# Reshaping a minibinder for dynein light chain

The target was dynein light chain from the leotiomyceta fungi, a small subunit of the dynein motor complex. Its binding site consisted mostly of beta strands, offering backbone hydrogen bonds alongside aromatic and aliphatic side chains.

Target sequence: MEQPLVKATNNVEDKDSEKPDRLDAQVKSADMNEDMQQEAIDVAQEAMNKFNIEKDIAHHIKKTFDDRKGATWHCIVGRNFGSFVTHETKHFIYFYLGHVAILLFKTQ

Starting minibinder, 88 residues long: MSKREKELLKKFEEGLKNLEKVRKAMGLSDEEYEFYKKQMEKMYEKALKNKNANLSVIQLYDIDADDKEEIKIIVTKDDDLLVFPLKQ

Structure prediction before any mutation:
Amino acid sequence: MEQPLVKATNNVEDKDSEKPDRLDAQVKSADMNEDMQQEAIDVAQEAMNKFNIEKDIAHHIKKTFDDRKGATWHCIVGRNFGSFVTHETKHFIYFYLGHVAILLFKTQ
Amino acid sequence: MSKREKELLKKFEEGLKNLEKVRKAMGLSDEEYEFYKKQMEKMYEKALKNKNANLSVIQLYDIDADDKEEIKIIVTKDDDLLVFPLKQ
């Protein structure tokens, strides 16, 4: 009973701003419950709205998840990358938001 | 071998395939390749020993020659992450 890995939908309205209010999200790989996956996407969208620099975006996401769910989360924001990750079970997601790749996972 | 152990082995093998792609794309020396392979072995063994841990592998994709990859290979202090640039 395997569920599809890609559950994010792009059902928000497009807006005319310097950045879209909602970017297209595509979950590429996840070991994470669906509610948390959506939360990661929502927090990432918030970070992308607030910051332009990949390091600032990643820090916002990590900090938000540390605050809400406990330490220690790690976030990488970039264009494209491969990775090999040891993480806490059910606490890993890799997704695209627009053209940006986001890796978010918990250790310990 | 348990189901979990079989899944972890499969992910470790996928990771090695990615490392071979990195070796070719970046022209890794034998010493660099062995260093990353040993890191992956440590991460795999860590996951085997801790039932609350899992492995995940993000596959490398070919990138057009126009793309400049700025992501460096990153190894965390606790051996939890190895990130591969997609090109040189």
């Amino acid at each position: 009973m395997e569920q599809p890995l890609v559950k994010a939908t792009n059902n928000v309205e497009d807006k005319d701003s310097e950045k879209p209010d909602r970017l297209d999200a595509q979950v590429k790989s996840a070991d994470m419950n669906e509610d948390m996956q959506q939360e990661a996407i929502d927090v990432a969208q918030e970070a992308m709205n607030k910051f332009n620099i990949e390091k600032d975006i990643a820090h916002h996401i990590k900090k938000t998840f540390d605050d809400r769910k406990g330490a220690t989360w790690h976030c990488i924001v970039g264009r494209n990358f491969g990775s090999f990750v040891t993480h806490e079970t059910k606490h890993f997601i890799y997704f695209y938001l627009g053209h940006v790749a986001i890796l978010l996972f918990k250790t310990q | 071998m348990s189901k979990r152990e079989k899944e972890l082995l499969k992910k470790f093998e996928e990771g090695l395939k990615n490392l071979e792609k990195v070796r070719k794309a970046m022209g890794l020396s034998d010493e660099e390749y062995e260093f990353y392979k040993k890191q992956m072995e440590k991460m795999y063994e860590k996951a085997l020993k801790n039932k609350n841990a899992n492995l995940s592998v993000i596959q490398l994709y070919d990138i057009d020659a126009d793309d400049k990859e700025e992501i460096k290979i990153i190894v965390t202090k606790d051996d939890d992450l190895l990130v591969f640039p997609l090109k040189q």

The binder's first and third strands paired with the target's backbone between Gly82 and His87, while its second helix rested on target Phe84. All structures and binding outcomes described here were computed, and none was measured in an assay.

## Round 1: Met40Ile

Met40, in the binder's second helix, lay against target Phe84. Replacing it with isoleucine left predicted affinity about the same, and methionine stayed. Isoleucine reached the same ring, suggesting that either medium-sized hydrophobic side chain could cover it.

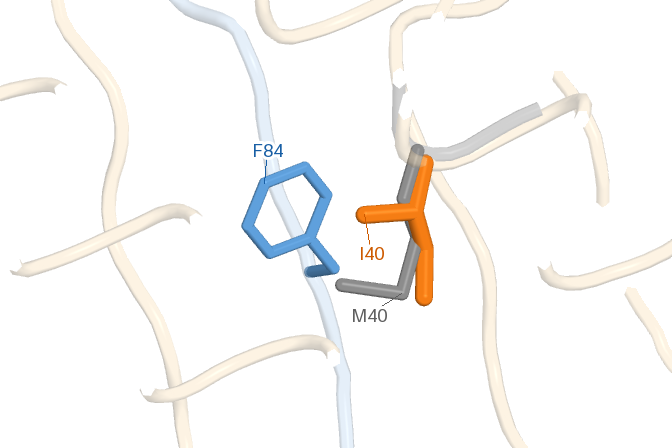
Met40Ile beside target Phe84, with the old side chain in gray, the new one in orange and the target in blue. The close-ups each come from a single predicted structure, whose polar contacts are dashed; only those that persist from model to model count as bonds in the text.

## Round 2: Met43Val

One helical turn along, binder Met43 touched target Phe84 and Val85. Valine was computed to be unfavorable and was dropped. It kept both contacts and added target Thr86, but binder Ile58 lost touch with target Phe81 and Gly82. The shorter, branched side chain may have shifted how the binder sat.

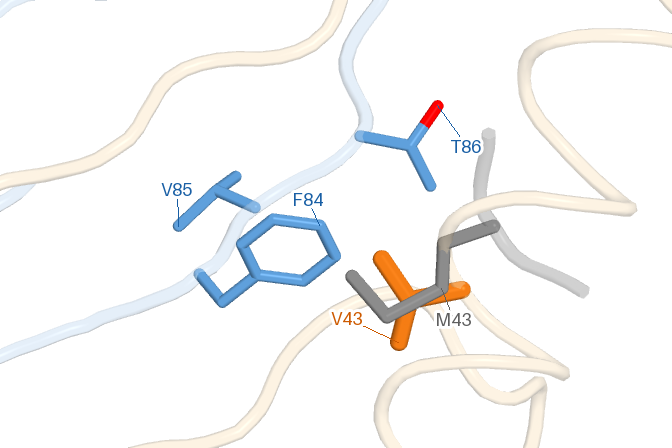
Met43Val with target Phe84, Val85 and Thr86.

## Round 3: Ser56Leu

Ser56, in the binder's first strand, paired with the backbone of target Val85, hydrogen-bonded to His87 and touched Phe92. With leucine there, the design was a far poorer predicted binder, and serine stayed. The complex could not be modelled reliably, so no contacts were available to explain the drop.

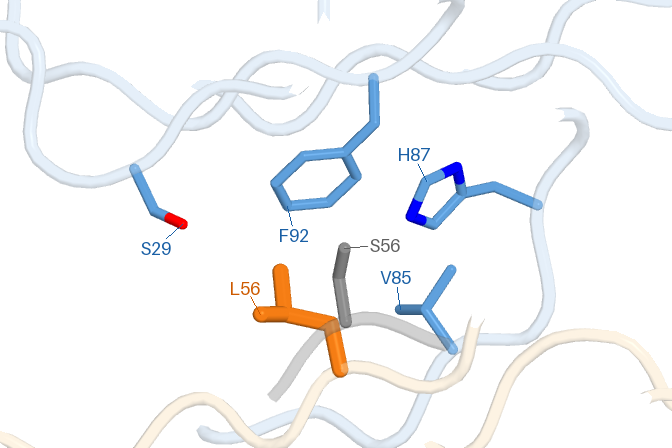
Ser56Leu with target Ser29, Val85, His87 and Phe92.

## Round 4: Pro85Lys

Pro85, in the binder's third strand, had no lasting contact with the target. Lysine was predicted to improve binding and entered the best design so far.

It formed a salt bridge with target Glu54, hydrogen-bonded to the backbone of Val77 and lay against Phe81. Lysine probably suited this spot because its hydrocarbon stem could cover a ring while its charged tip reached polar partners. Removing proline may also have made the strand more regular.

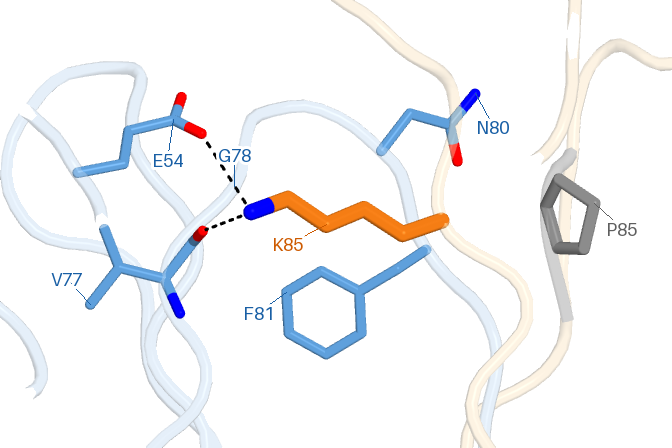
Pro85Lys with target Glu54, Val77, Gly78, Asn80 and Phe81.

## Round 5: Met40Ala and Ile58Ser

Binder Met40 covered target Phe84, while Ile58, in the binder's first strand, sat among target Gly82, Ser83, Phe92, Tyr94 and Leu103. Shrinking both lowered predicted affinity, and neither replacement was kept.

Alanine still touched target Phe84. Serine retained the backbone pairing with target Ser83 and added a hydrogen bond to it, but packed only against Tyr94. Lost hydrophobic packing was a plausible cause, although the two replacements were not tested separately.

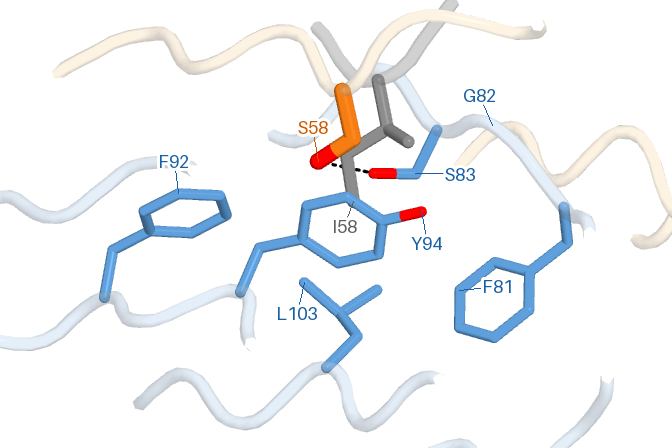
Ile58Ser with target Gly82, Ser83, Phe92, Tyr94 and Leu103.

## Round 6: Gly15Ala and Tyr61Pro

Gly15, in the binder's first helix, grazed target Phe84, and binder loop residue Tyr61 made a backbone hydrogen bond to target Asn80. The paired replacements were computed to be neutral and were set aside. Alanine settled against target Phe84, while proline lost the hydrogen bond and only brushed Asn80. These effects may have been small or may have cancelled.

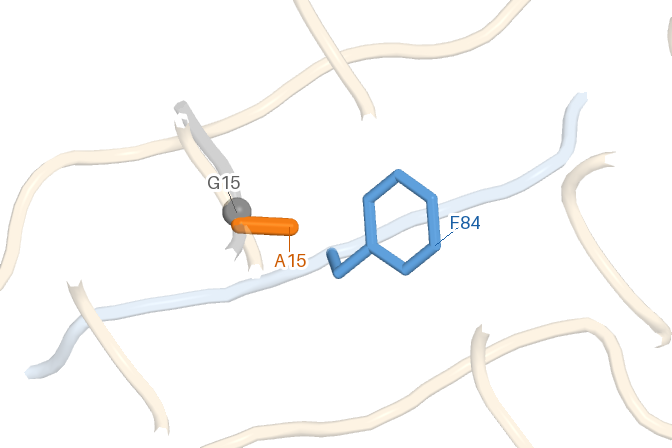
Gly15Ala beside target Phe84.

## Round 7: Val57Tyr

Val57, in the binder's first strand, rested on target Phe84. Tyrosine was predicted to impair binding, so valine remained. Despite its size, tyrosine made only glancing contact with target Ser83 and Phe84, suggesting that a ring fitted this space poorly.

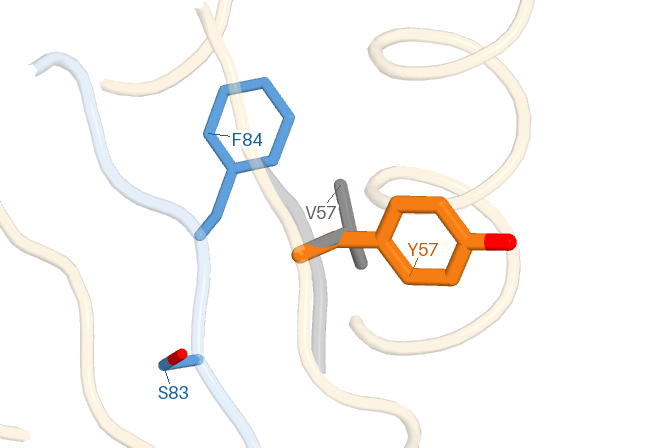
Val57Tyr with target Ser83 and Phe84.

## Round 8: Tyr61Pro and Thr76Asn

Both replacements fell in binder loops, where Tyr61 hydrogen-bonded through its backbone to target Asn80 and the threonine had no regular target partner. Predicted affinity was higher, and both joined Lys85 in the best design so far.

The new contacts were faint: proline skimmed target Asn80, and asparagine skimmed target His74. Elsewhere, contact with target Val85 passed from binder Met43 to binder Leu81. The loops may have adjusted how the strands sat. Since Tyr61Pro had been part of a neutral pair in round 6, the asparagine may have mattered, but neither was tested alone.

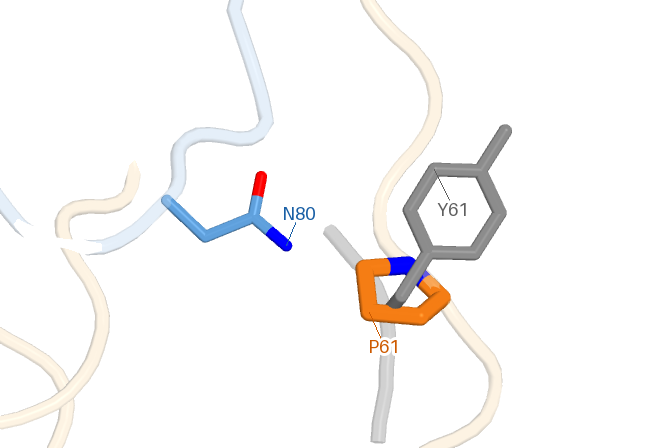
Tyr61Pro beside target Asn80.

## Round 9: Met40Tyr

Binder Met40, still lying on target Phe84, was next replaced with tyrosine. The result was a poorer predicted binder and was discarded. Tyrosine touched the same ring, but the surrounding contacts rearranged, and binder Leu55 lost target Phe84 and Thr86. A position that had accepted isoleucine was perhaps too tight for a bulky aromatic group.

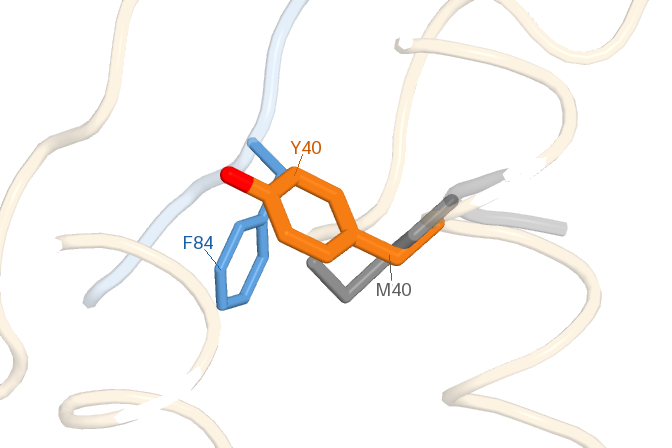
Met40Tyr beside target Phe84.

## Round 10: Met43Phe and Asp80Glu

Binder Met43 touched target Phe84 and made a backbone hydrogen bond to Thr86. Binder loop residue Asp80 paired with the backbone of target Thr86 and leaned on Thr107. Replacing both was computed to be unfavorable, and the original residues stayed.

Phenylalanine contacted target Phe84 and Thr86 without the hydrogen bond. Glutamate kept its backbone pairing but lay against target Thr86 instead of Thr107. Either larger side chain could have disturbed the fit.

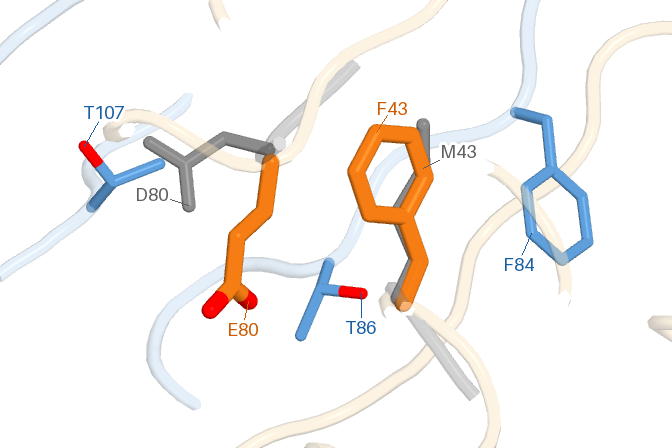
Met43Phe and Asp80Glu with target Phe84, Thr86 and Thr107.

## Round 11: Gly15Ala

Binder Gly15, at the fringe of target Phe84, was now replaced on its own. Predicted affinity was essentially unchanged, and glycine was retained. The added methyl group again met the ring, but extra coverage there apparently offered little.

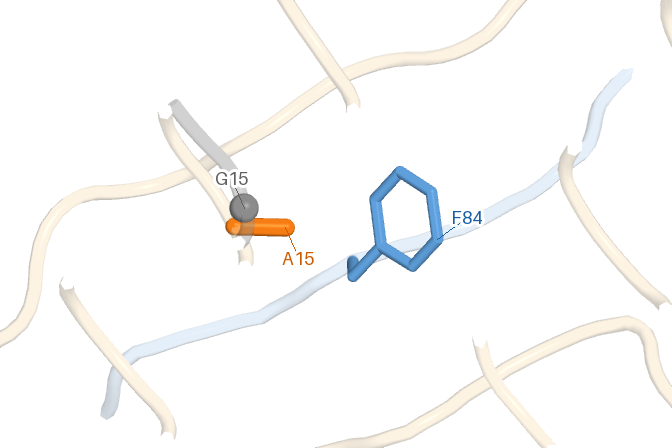
Gly15Ala and the ring of target Phe84.

## Round 12: Val57Phe

Binder Val57, which sat against target Phe84, was exchanged for phenylalanine. Predicted affinity was lower, and the replacement was dropped. The new ring still touched target Phe84, so contacts alone did not explain the result. Taken with tyrosine, it suggested a preference for a compact, beta-branched residue in this strand.

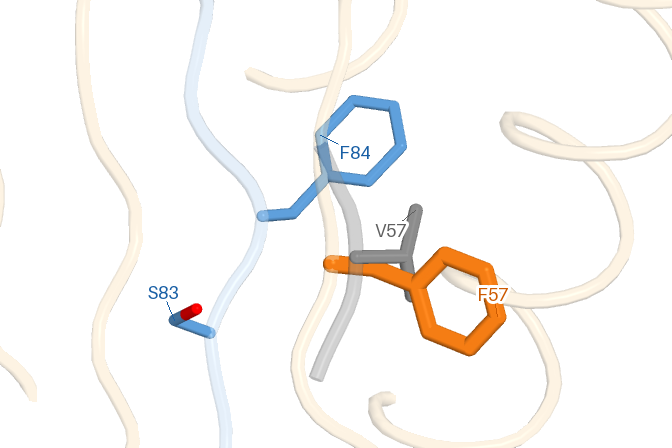
Val57Phe with target Ser83 and Phe84.

## Round 13: Ile73Val

Ile73, in the binder's second strand, made no persistent target contact. Trimming it to valine was computed to be neutral, and isoleucine stayed. Valine did not engage the target either, which probably explained the indifference.

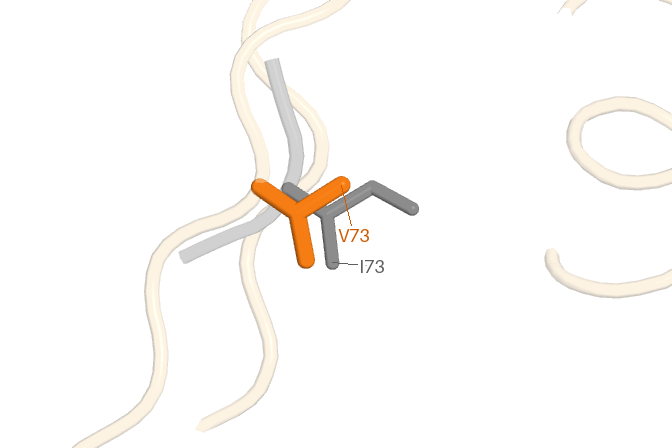
Ile73Val, with no target residue near enough to show.

## Round 14: Ser56Leu

This replacement returned in a binder that now carried Pro61, Asn76 and Lys85. Serine still paired with target Val85, hydrogen-bonded to His87 and touched Phe92. Leucine was predicted to improve binding and became part of the best design so far.

It gave up the hydrogen bond to target His87, kept the backbone pairing and nestled among target Val85, Phe92 and Leu103, a hydrophobic patch suited to its chemistry. The same replacement had been strongly unfavorable in the round 3 prediction. The intervening changes may have steadied the binder enough to accommodate leucine, though the contacts did not establish this.

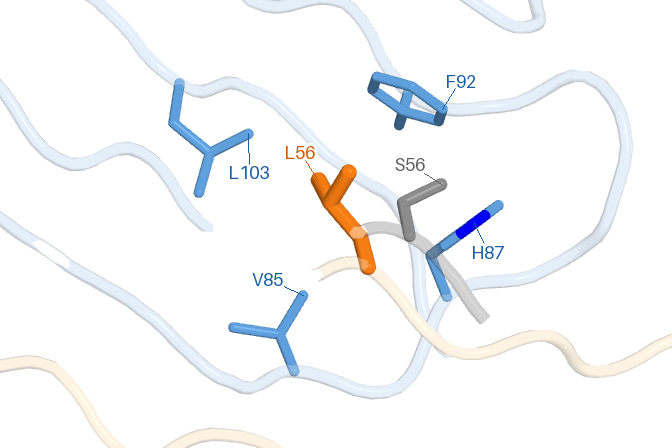
Ser56Leu with target Val85, His87, Phe92 and Leu103.

## Round 15: Leu81Asp

Leu81, in the binder's third strand, lay against target His74, Val85 and Phe105. Aspartate made predicted affinity far lower and was rejected.

It remained beside target Val85 and Phe105 and hydrogen-bonded to the backbone of Thr86, while binder Asp80 lost its backbone pairing with that threonine. Burying a charge among hydrophobic groups probably cost much more than the new bond returned.

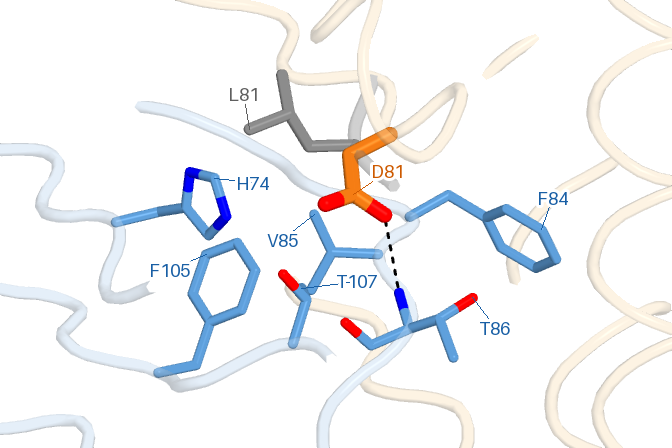
Leu81Asp with target His74, Val85, Thr86 and Phe105.

## Round 16: Val83Ala

Further along that strand, binder Val83 touched target Ile76 and Phe81. Alanine made no appreciable difference to predicted binding and was not adopted. It contacted target Ser83 instead, while binder Leu81 picked up target Ile76, possibly compensating for the smaller side chain.

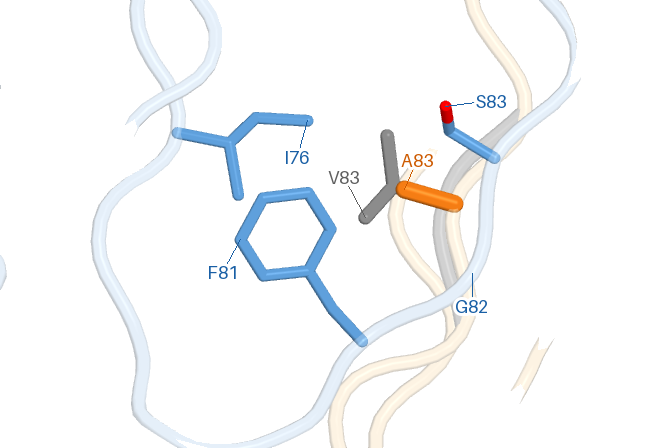
Val83Ala with target Ile76, Phe81, Gly82 and Ser83.

## Round 17: Leu86Val

Leu86, near the binder's C terminus, paired with the backbone of target Asn80 and packed against it. Valine gave a comparable predicted binder, so leucine stayed. Both interactions survived, suggesting that backbone pairing mattered more here than exact side-chain shape.

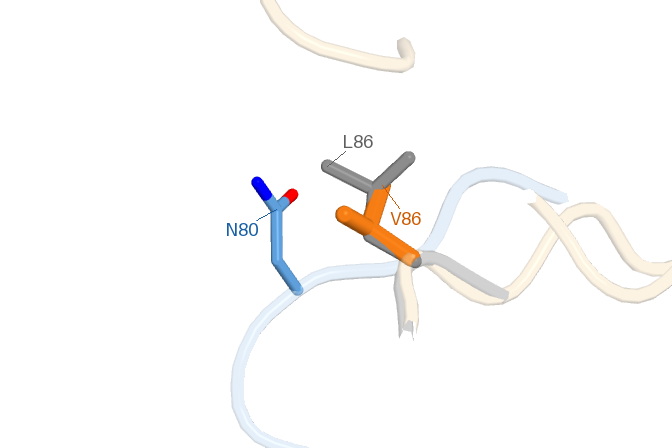
Leu86Val beside target Asn80.

## Round 18: Asn18Arg and Asn76Thr

Asn18, in the binder's first helix, lightly touched target Gly82 and Ser83, and binder Asn76 just reached target His74. Introducing arginine and restoring the original threonine was computed to be strongly unfavorable, and both asparagines were kept.

Neither new residue held a target contact, and binder Leu56 lost target Leu103. A role for binder Asn76 would agree with round 8, but the long, charged arginine could also have been responsible. The contacts did not account for so large a drop.

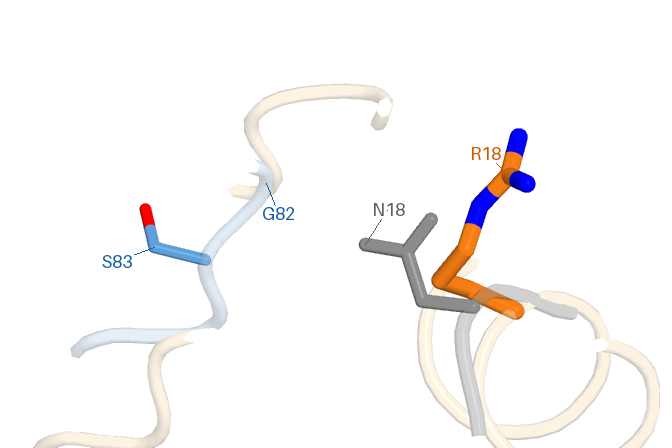
Asn18Arg with target Gly82 and Ser83.

## The final design

The best design overall came from round 14 and carried Ser56Leu, Tyr61Pro, Thr76Asn and Pro85Lys. It was a far better predicted binder than the starting design, and its interface was modelled with confidence.

Final sequence: MSKREKELLKKFEEGLKNLEKVRKAMGLSDEEYEFYKKQMEKMYEKALKNKNANLLVIQLPDIDADDKEEIKIIVNKDDDLLVFKLKQ

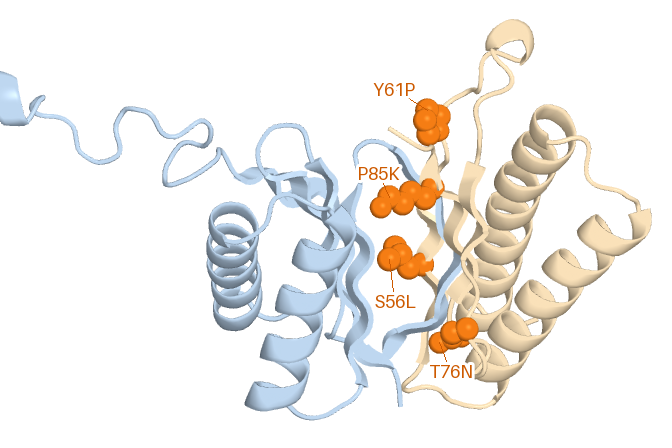
The final complex, with the target in pale blue, the binder in pale orange and the side chains that differ from the start as orange spheres.

## What this target wants from a binder

The predictions favored a binder that paired its backbone with the target's from Asn80 to Thr89, using two strands and their adjoining loops. Hydrophobic side chains filled in around those bonds: binder Ile58 against target Tyr94 and Leu103, and binder Leu81 against target His74, Val85 and Phe105. Leucine at binder position 56 added to this packing, but was favored only in the design already carrying Pro61, Asn76 and Lys85.

Charge was favored where it had a partner, as with binder Lys85 beside target Glu54. Around target Phe84, the predictions preferred nonaromatic hydrophobic residues on the binder: methionine or isoleucine at 40, methionine at 43 and valine at 57. Binder Pro61 and Asn76 were favored as a pair, while positions 73, 83 and 86 tolerated smaller side chains.

The predictions argued against aspartate at binder position 81, aromatic rings at 57, tyrosine at 40 and valine at 43. They also disfavored Met40Ala with Ile58Ser, Met43Phe with Asp80Glu, and especially Asn18Arg with Asn76Thr, although the cost within each pair could not be assigned to one residue.